Client: The target is a DUF3841 domain-containing protein from Spartinivicinus: MKLWTFQHTKVAEHLEYNNIYYADPKHVDDNWLIAYRWMSERMQERNINIQNSTPIWLWAYQPTFSILYDLLSEHEFSQGICLIEVDVPGEQAIFSCYDQWNTFLYFCLEHKKIPIIDNKYRKMFTSFHDLTHNGIQVTLPYLKREWVSQVKDLTHYIRSNDWCENNSLISFETNV

The starting nanobody is: EVQLVESGGGLVQAGGSLRLSCVASGITLRNNDMAWYRQPPGNERDWVATIEIFGTYYADSVKGRFTVSRDNAKNTLYLQMNSLEPEDTATYYCWDMRNKIWGQGTLVTVSS

In silico complex, binder last:
Amino acid sequence: MKLWTFQHTKVAEHLEYNNIYYADPKHVDDNWLIAYRWMSERMQERNINIQNSTPIWLWAYQPTFSILYDLLSEHEFSQGICLIEVDVPGEQAIFSCYDQWNTFLYFCLEHKKIPIIDNKYRKMFTSFHDLTHNGIQVTLPYLKREWVSQVKDLTHYIRSNDWCENNSLISFETNV
Amino acid sequence: EVQLVESGGGLVQAGGSLRLSCVASGITLRNNDMAWYRQPPGNERDWVATIEIFGTYYADSVKGRFTVSRDNAKNTLYLQMNSLEPEDTATYYCWDMRNKIWGQGTLVTVSS
Repeated sequence: MKLWTFQHTKVAEHLEYNNIYYADPKHVDDNWLIAYRWMSERMQERNINIQNSTPIWLWAYQPTFSILYDLLSEHEFSQGICLIEVDVPGEQAIFSCYDQWNTFLYFCLEHKKIPIIDNKYRKMFTSFHDLTHNGIQVTLPYLKREWVSQVKDLTHYIRSNDWCENNSLISFETNV
Repeated sequence: EVQLVESGGGLVQAGGSLRLSCVASGITLRNNDMAWYRQPPGNERDWVATIEIFGTYYADSVKGRFTVSRDNAKNTLYLQMNSLEPEDTATYYCWDMRNKIWGQGTLVTVSS
């Protein structure tokens, strides 16, 4: 299945020379790590080996320039950013409801712990079937070089206000 | 220069209402990535509410009483606070999550 992720350009560079990329927990805000570990445990329960790394977050649809404008700061842009298209085995991907994940995430942020009873939050993995693509998020345990189909370096693009309403897909084709 | 300026704080009786404003300058407020925090006297800053492109999220202590919203034409984030309790007494801050910029804060005092 095809999935899309915005990554630092160093991730794409890493995959040029290495077969596998694991997300590093030290790059995740400490306040978010509680929730990320819970997601990793849900992945392990589904026989997905994440090896004490953190989940990699992906879109199930090709993103637009308006989404890019909304999701990335000028600082993130200037530090090196790329869009990576991957084609992955379906058994490696976990789909969940974006809104229910954020409800869980902000619970963990407020209370600085996971919920004592989490069964209502586990419905995020079954409730996504009724959602549009924008309501669905995907997690992977890592990226493999063999999954990478296309990379678009966005570092030298200048983020602009005309992207705010630009619903065009971010194309991997170059202009002629 | 990017600045966030909160206003609308003050003294209010328990059960009352206030609306806080956060006006941004030097940037256009994004449709996502703004939050309200509060700092009770002598305590750390606590998350209150977040508004982002796909939804709004609230701390359990304020859910059903507080509403976060924004007016992009006025470049302003709002926090509507209803049914105020003495425990809501705090300095309230707006937070730009992406640029990591705090406002100066506005004091809310709820008397019993």

What is the site like?

Consultant: It is largely helical, mixing aromatic residues such as W32 and Y106 with acidic ones such as D29, D70, E74 and E76. Initially, binder W47, T50 and Y57 lie against target Y106, and binder R98 forms a salt bridge with target E76. Numbering is sequential along each chain. All structures and binding effects here are computed estimates, untested by experiment.

Client: What does the first trial, N32L/M97Q, do?

Consultant: Predicted binding is improved, and this becomes the parent, the design that further changes build on. In CDR1, L32 grazes target D70, where asparagine had no steady contact. In CDR3, Q97 trades methionine's faint contact with target Y106 for packing against target W32. Binder R30 also gains a salt bridge to target D70. Either change could be responsible.

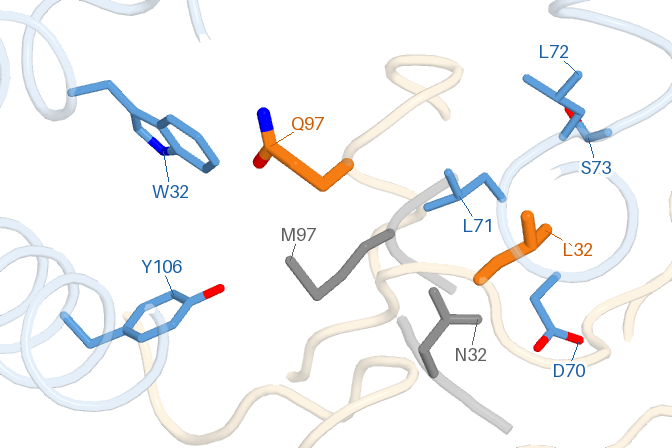
M97Q/N32L near target W32, D70 and Y106, with old side chains gray, new ones orange and target residues blue. In every panel, a dashed line is a polar contact in that particular model; the text goes by what most predictions agree on, which may be fewer bonds.

Client: And adding D33I/E52Q?

Consultant: It scores far above the parent, and both changes stay. Binder D33 had no stable partner, whereas I33 lightly meets target W32 and Y106. In CDR2, Q52 keeps glutamate's hydrogen bonds to target Y98 and N102 and adds one to Y106. Shedding two negative charges plausibly suits this aromatic patch in an acidic site.

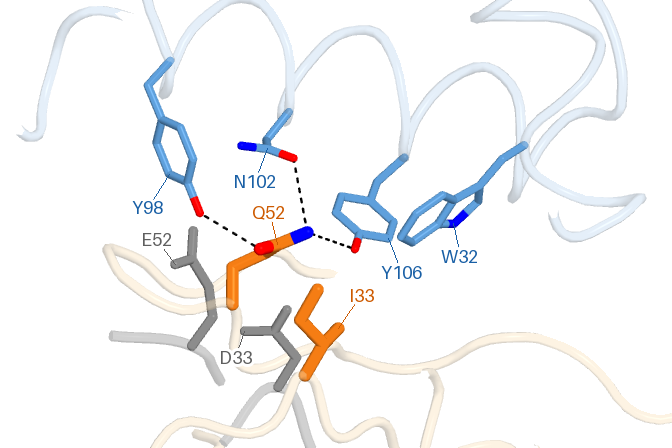
E52Q/D33I with target W32, Y98, N102 and Y106.

Client: How does I53P/Y57G fare?

Consultant: It is superior by the score and becomes the parent. P53 rests on target L71, as isoleucine did. G57 gives up tyrosine's hydrogen bond to target D99 and its packing on N102, T103 and Y106, only brushing the last. Elsewhere, binder I33 settles against target W32, and binder Y37 hydrogen-bonds to target N31. Proline and glycine may reshape CDR2, letting the nanobody sit differently.

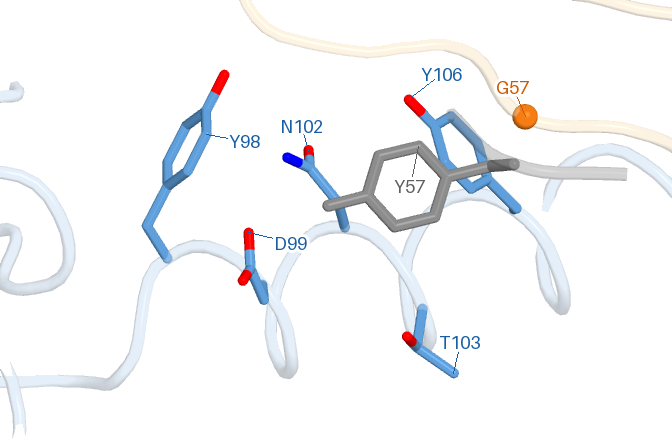
Y57G with target D99, N102, T103 and Y106.

Client: What about R98E/N99V in CDR3?

Consultant: Predicted binding is sharply reduced, with no reliable placement on the target. In the parent, R98 lies against target H75 and pairs with E76, while binder N99 just reaches H75. Glutamate would turn that attraction into repulsion, a likely cause, though valine may contribute.

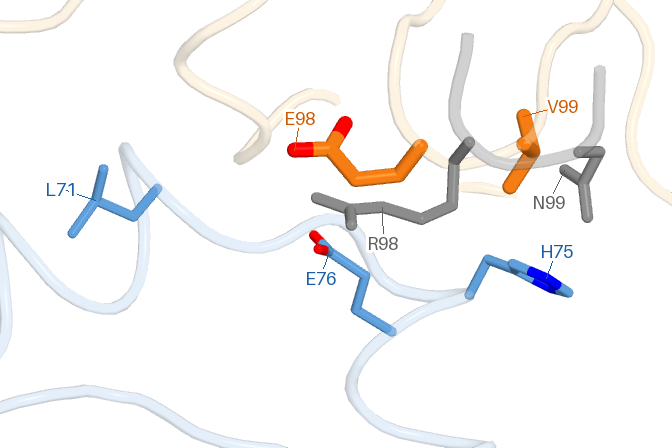
R98E/N99V with target L71, H75 and E76.

Client: What comes of T50I/N99F?

Consultant: It scores far below the parent, which stays. I50 keeps threonine's contact with target Y106 and adds W32, and F99 packs against target H75, which asparagine only grazed. But binder T28, L32 and Y37 lose their contacts with target E74, S73 and N31, respectively. Larger hydrophobic groups may gain local packing at the expense of the wider fit.

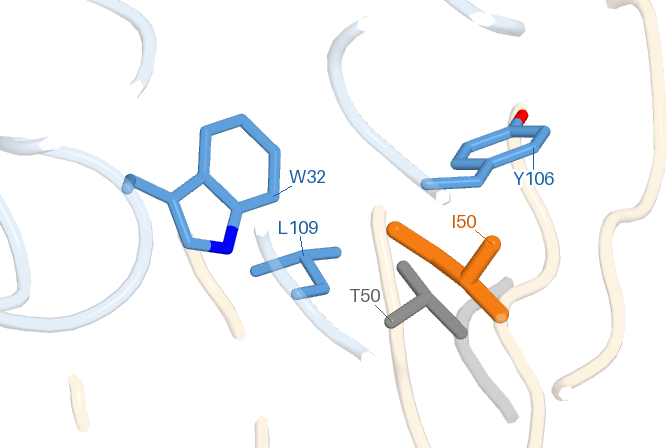
T50I with target W32, Y106 and L109.

Client: And T28I/R98F?

Consultant: Predicted binding is essentially unchanged, so the parent is kept. F98 loses arginine's salt bridge to target E76 but still covers H75 and reaches Q79. I28 retains threonine's packing on target E74 and adds a backbone hydrogen bond to H75. The salt bridge thus seems dispensable here, although gains from one change could mask losses from the other.

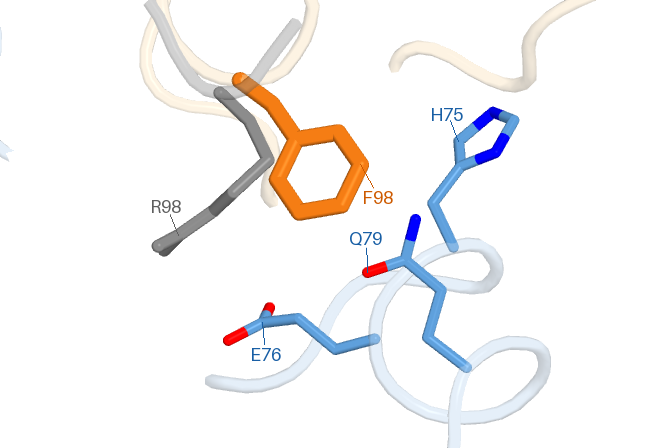
R98F with target H75, E76 and Q79.

Client: How does Q97E/R98D compare?

Consultant: It is far inferior by the score, and no dependable complex emerges. The parent's Q97 lies against target D29 and W32, hydrogen-bonding to the latter. The changes would put one carboxylate beside target D29 and another beside E76, formerly arginine's partner, so charge repulsion is a reasonable inference.

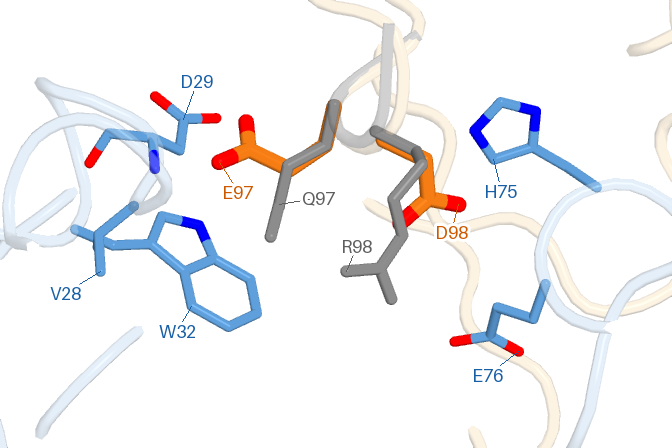
Q97E/R98D laid onto the parent's pose, with target D29, W32, H75 and E76.

Client: What happens with T28R/G57L?

Consultant: Predicted binding is greatly reduced, and the nanobody's position is uncertain. In the parent, T28 meets target E74, and G57 sits close to target Y106. Arginine might seem a good match for glutamate, but both replacements add bulk, and either could be hard to accommodate.

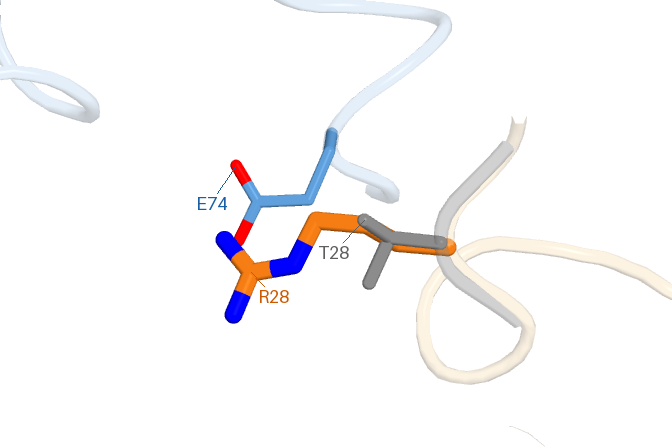
T28R laid onto the parent's pose, beside target E74.

Client: And the trial of L32A/A59V?

Consultant: This pair scores far below the parent, without a trustworthy pose. The parent's L32 rests on target S73, and its A59 on target E110. Trimming leucine may remove useful packing, while branched valine may crowd a spot that suits alanine.

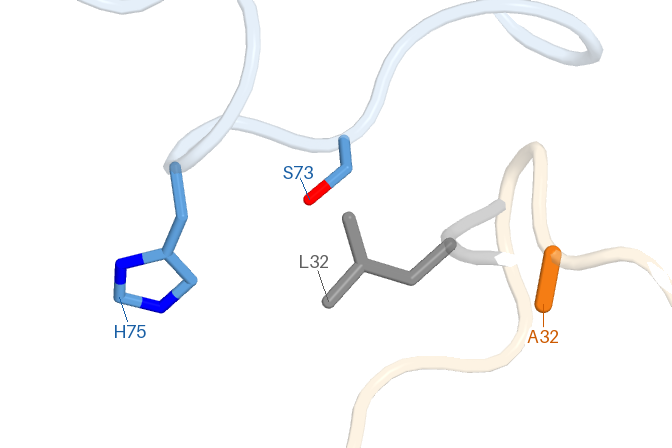
L32A with target S73 and H75.

Client: What about L32Y/A59N at the same positions?

Consultant: Predicted binding is again much reduced, with no convincing arrangement. Tyrosine would bring a large ring toward target S73, and asparagine a polar group toward target E110. The two trials suggest a size preference at one or both positions, but cannot say which.

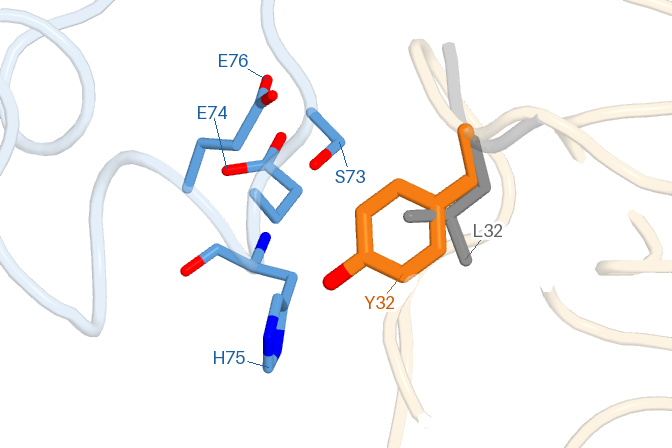
L32Y laid onto the parent's pose, with target S73, E74, H75 and E76.

Client: What does P53L/T56V do in CDR2?

Consultant: By the score, it is far inferior. L53 keeps proline's contact with target L71 and adds D70, while V56 skims target Y106 as threonine did. Binder R30 gains a salt bridge to target D70, but binder F54 leaves target D70 and L71, and binder N31 loses its hydrogen bond to the target's Y69 backbone. Leucine may displace its neighbor, or the loop may need proline's rigidity.

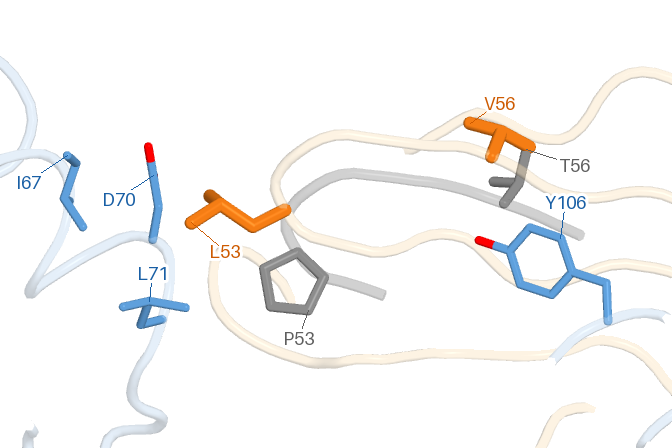
P53L/T56V with target D70, L71 and Y106.

Client: And L32N/I33D, restoring two starting residues?

Consultant: Predicted binding is strongly reduced, and the binder cannot be placed with confidence. The parent's L32 and I33 pack against target S73 and W32, respectively. Burying polar or charged groups there would probably be costly, which agrees with the earlier trials that introduced leucine and isoleucine.

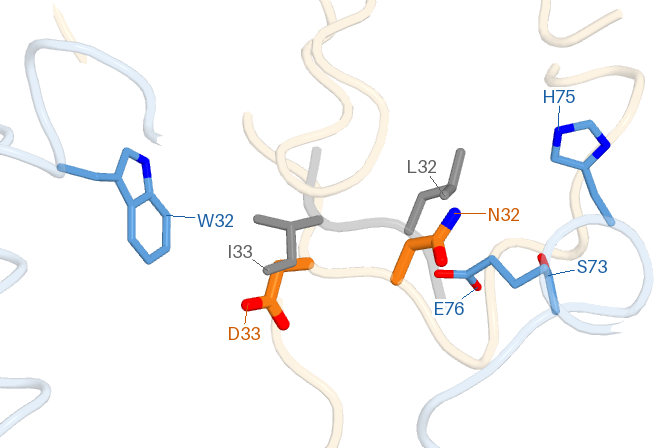
L32N/I33D with target W32, S73, H75 and E76.

Client: How does G57F/Q97K do?

Consultant: It scores far below the parent and yields no reliable pose. Lysine could in principle pair with target D29, but may not reproduce glutamine's hydrogen bond to target W32. Phenylalanine also returns a ring near target Y106, where the fit around glycine may no longer leave room.

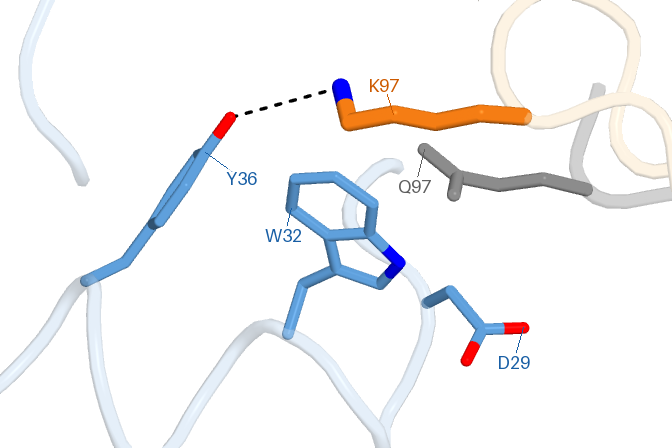
Q97K with target D29, W32 and Y36.

Client: What about G57V/W95K?

Consultant: That is also far inferior by the score, with the complex unresolved. The parent's W95 donates a hydrogen bond to target D29 from a rigid ring, which flexible lysine may imitate poorly. Valine adds bulk near target Y106. Every replacement of G57 fares badly, but always alongside another change, so a need for glycine remains an inference.

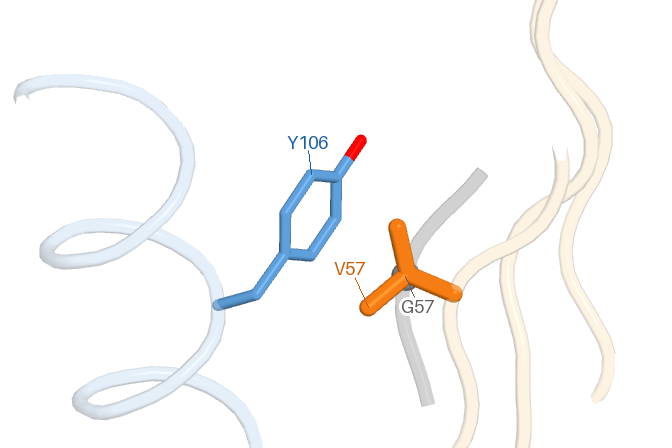
G57V beside target Y106.

Client: What is the result of N31Y/K100G?

Consultant: Predicted binding is heavily reduced, leaving no credible pose. Binder N31 hydrogen-bonds to the target backbone at Y69 and L72 and nestles against L71, L72 and S73, a fit tyrosine is unlikely to match. Glycine removes the side chain of binder K100, which bonds to the target's K26 backbone. Either loss could matter.

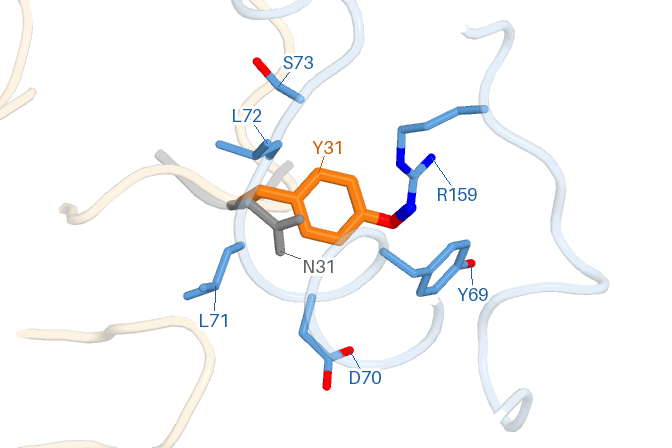
N31Y with target Y69, L71, L72 and S73.

Client: And T28M/I33S?

Consultant: It scores far below the parent, and its placement is unclear. Methionine is longer than the threonine lying against target E74, and serine offers little of isoleucine's nonpolar surface to target W32. Lost packing on that ring would also fit the trial containing I33D, though neither isolates it.

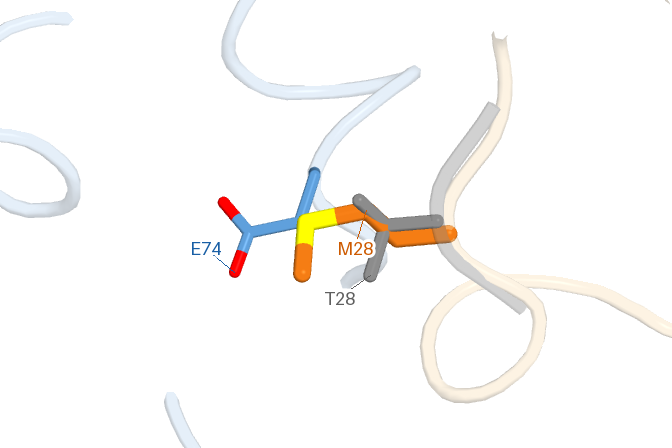
T28M laid onto the parent's pose, beside target E74.

Client: Which design is best overall?

Consultant: The one from the third trial, carrying N32L/D33I/E52Q/I53P/Y57G/M97Q. It scores far above the start, and its interface is confidently predicted.

Its sequence is: EVQLVESGGGLVQAGGSLRLSCVASGITLRNLIMAWYRQPPGNERDWVATIQPFGTGYADSVKGRFTVSRDNAKNTLYLQMNSLEPEDTATYYCWDQRNKIWGQGTLVTVSS

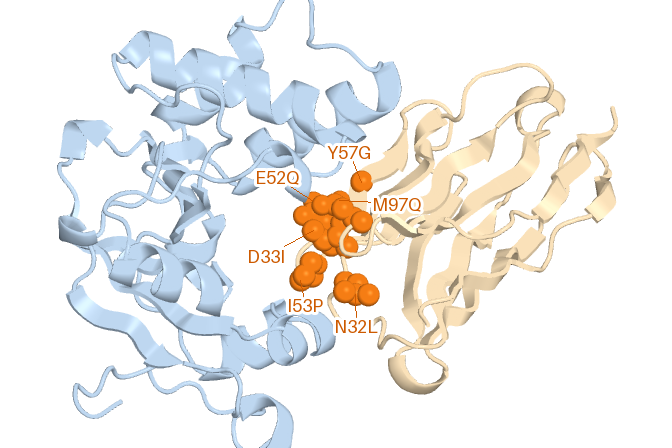
The final complex, with the target pale blue, the binder pale orange and side chains that differ from the start as orange spheres.

Client: What does this target want from a binder?

Consultant: The predictions favor neutral side chains against its aromatic residues: aliphatic I33 and the amide of Q97 at target W32, and the amide of Q52, with W47 and T50, at target Y106. Along target residues 69 to 74, they favor a compact hydrogen-bonding N31, aliphatic L32, and P53 beside aromatic F54. Binder W95 and K100 supply hydrogen bonds to target D29 and K26. Binder R30 and R98 pair with target E74 and E76, though phenylalanine at 98 is tolerated alongside T28I, and framework E44 and D46 pair with target K112.

They disfavor acidic residues at binder 97 and 98, polar ones at 33, and added bulk at 31, 53, 57 or 59. Because the changes come in pairs, these single-position preferences are tentative. More broadly, the predictions favor preserving the whole contact network over gaining packing at one spot.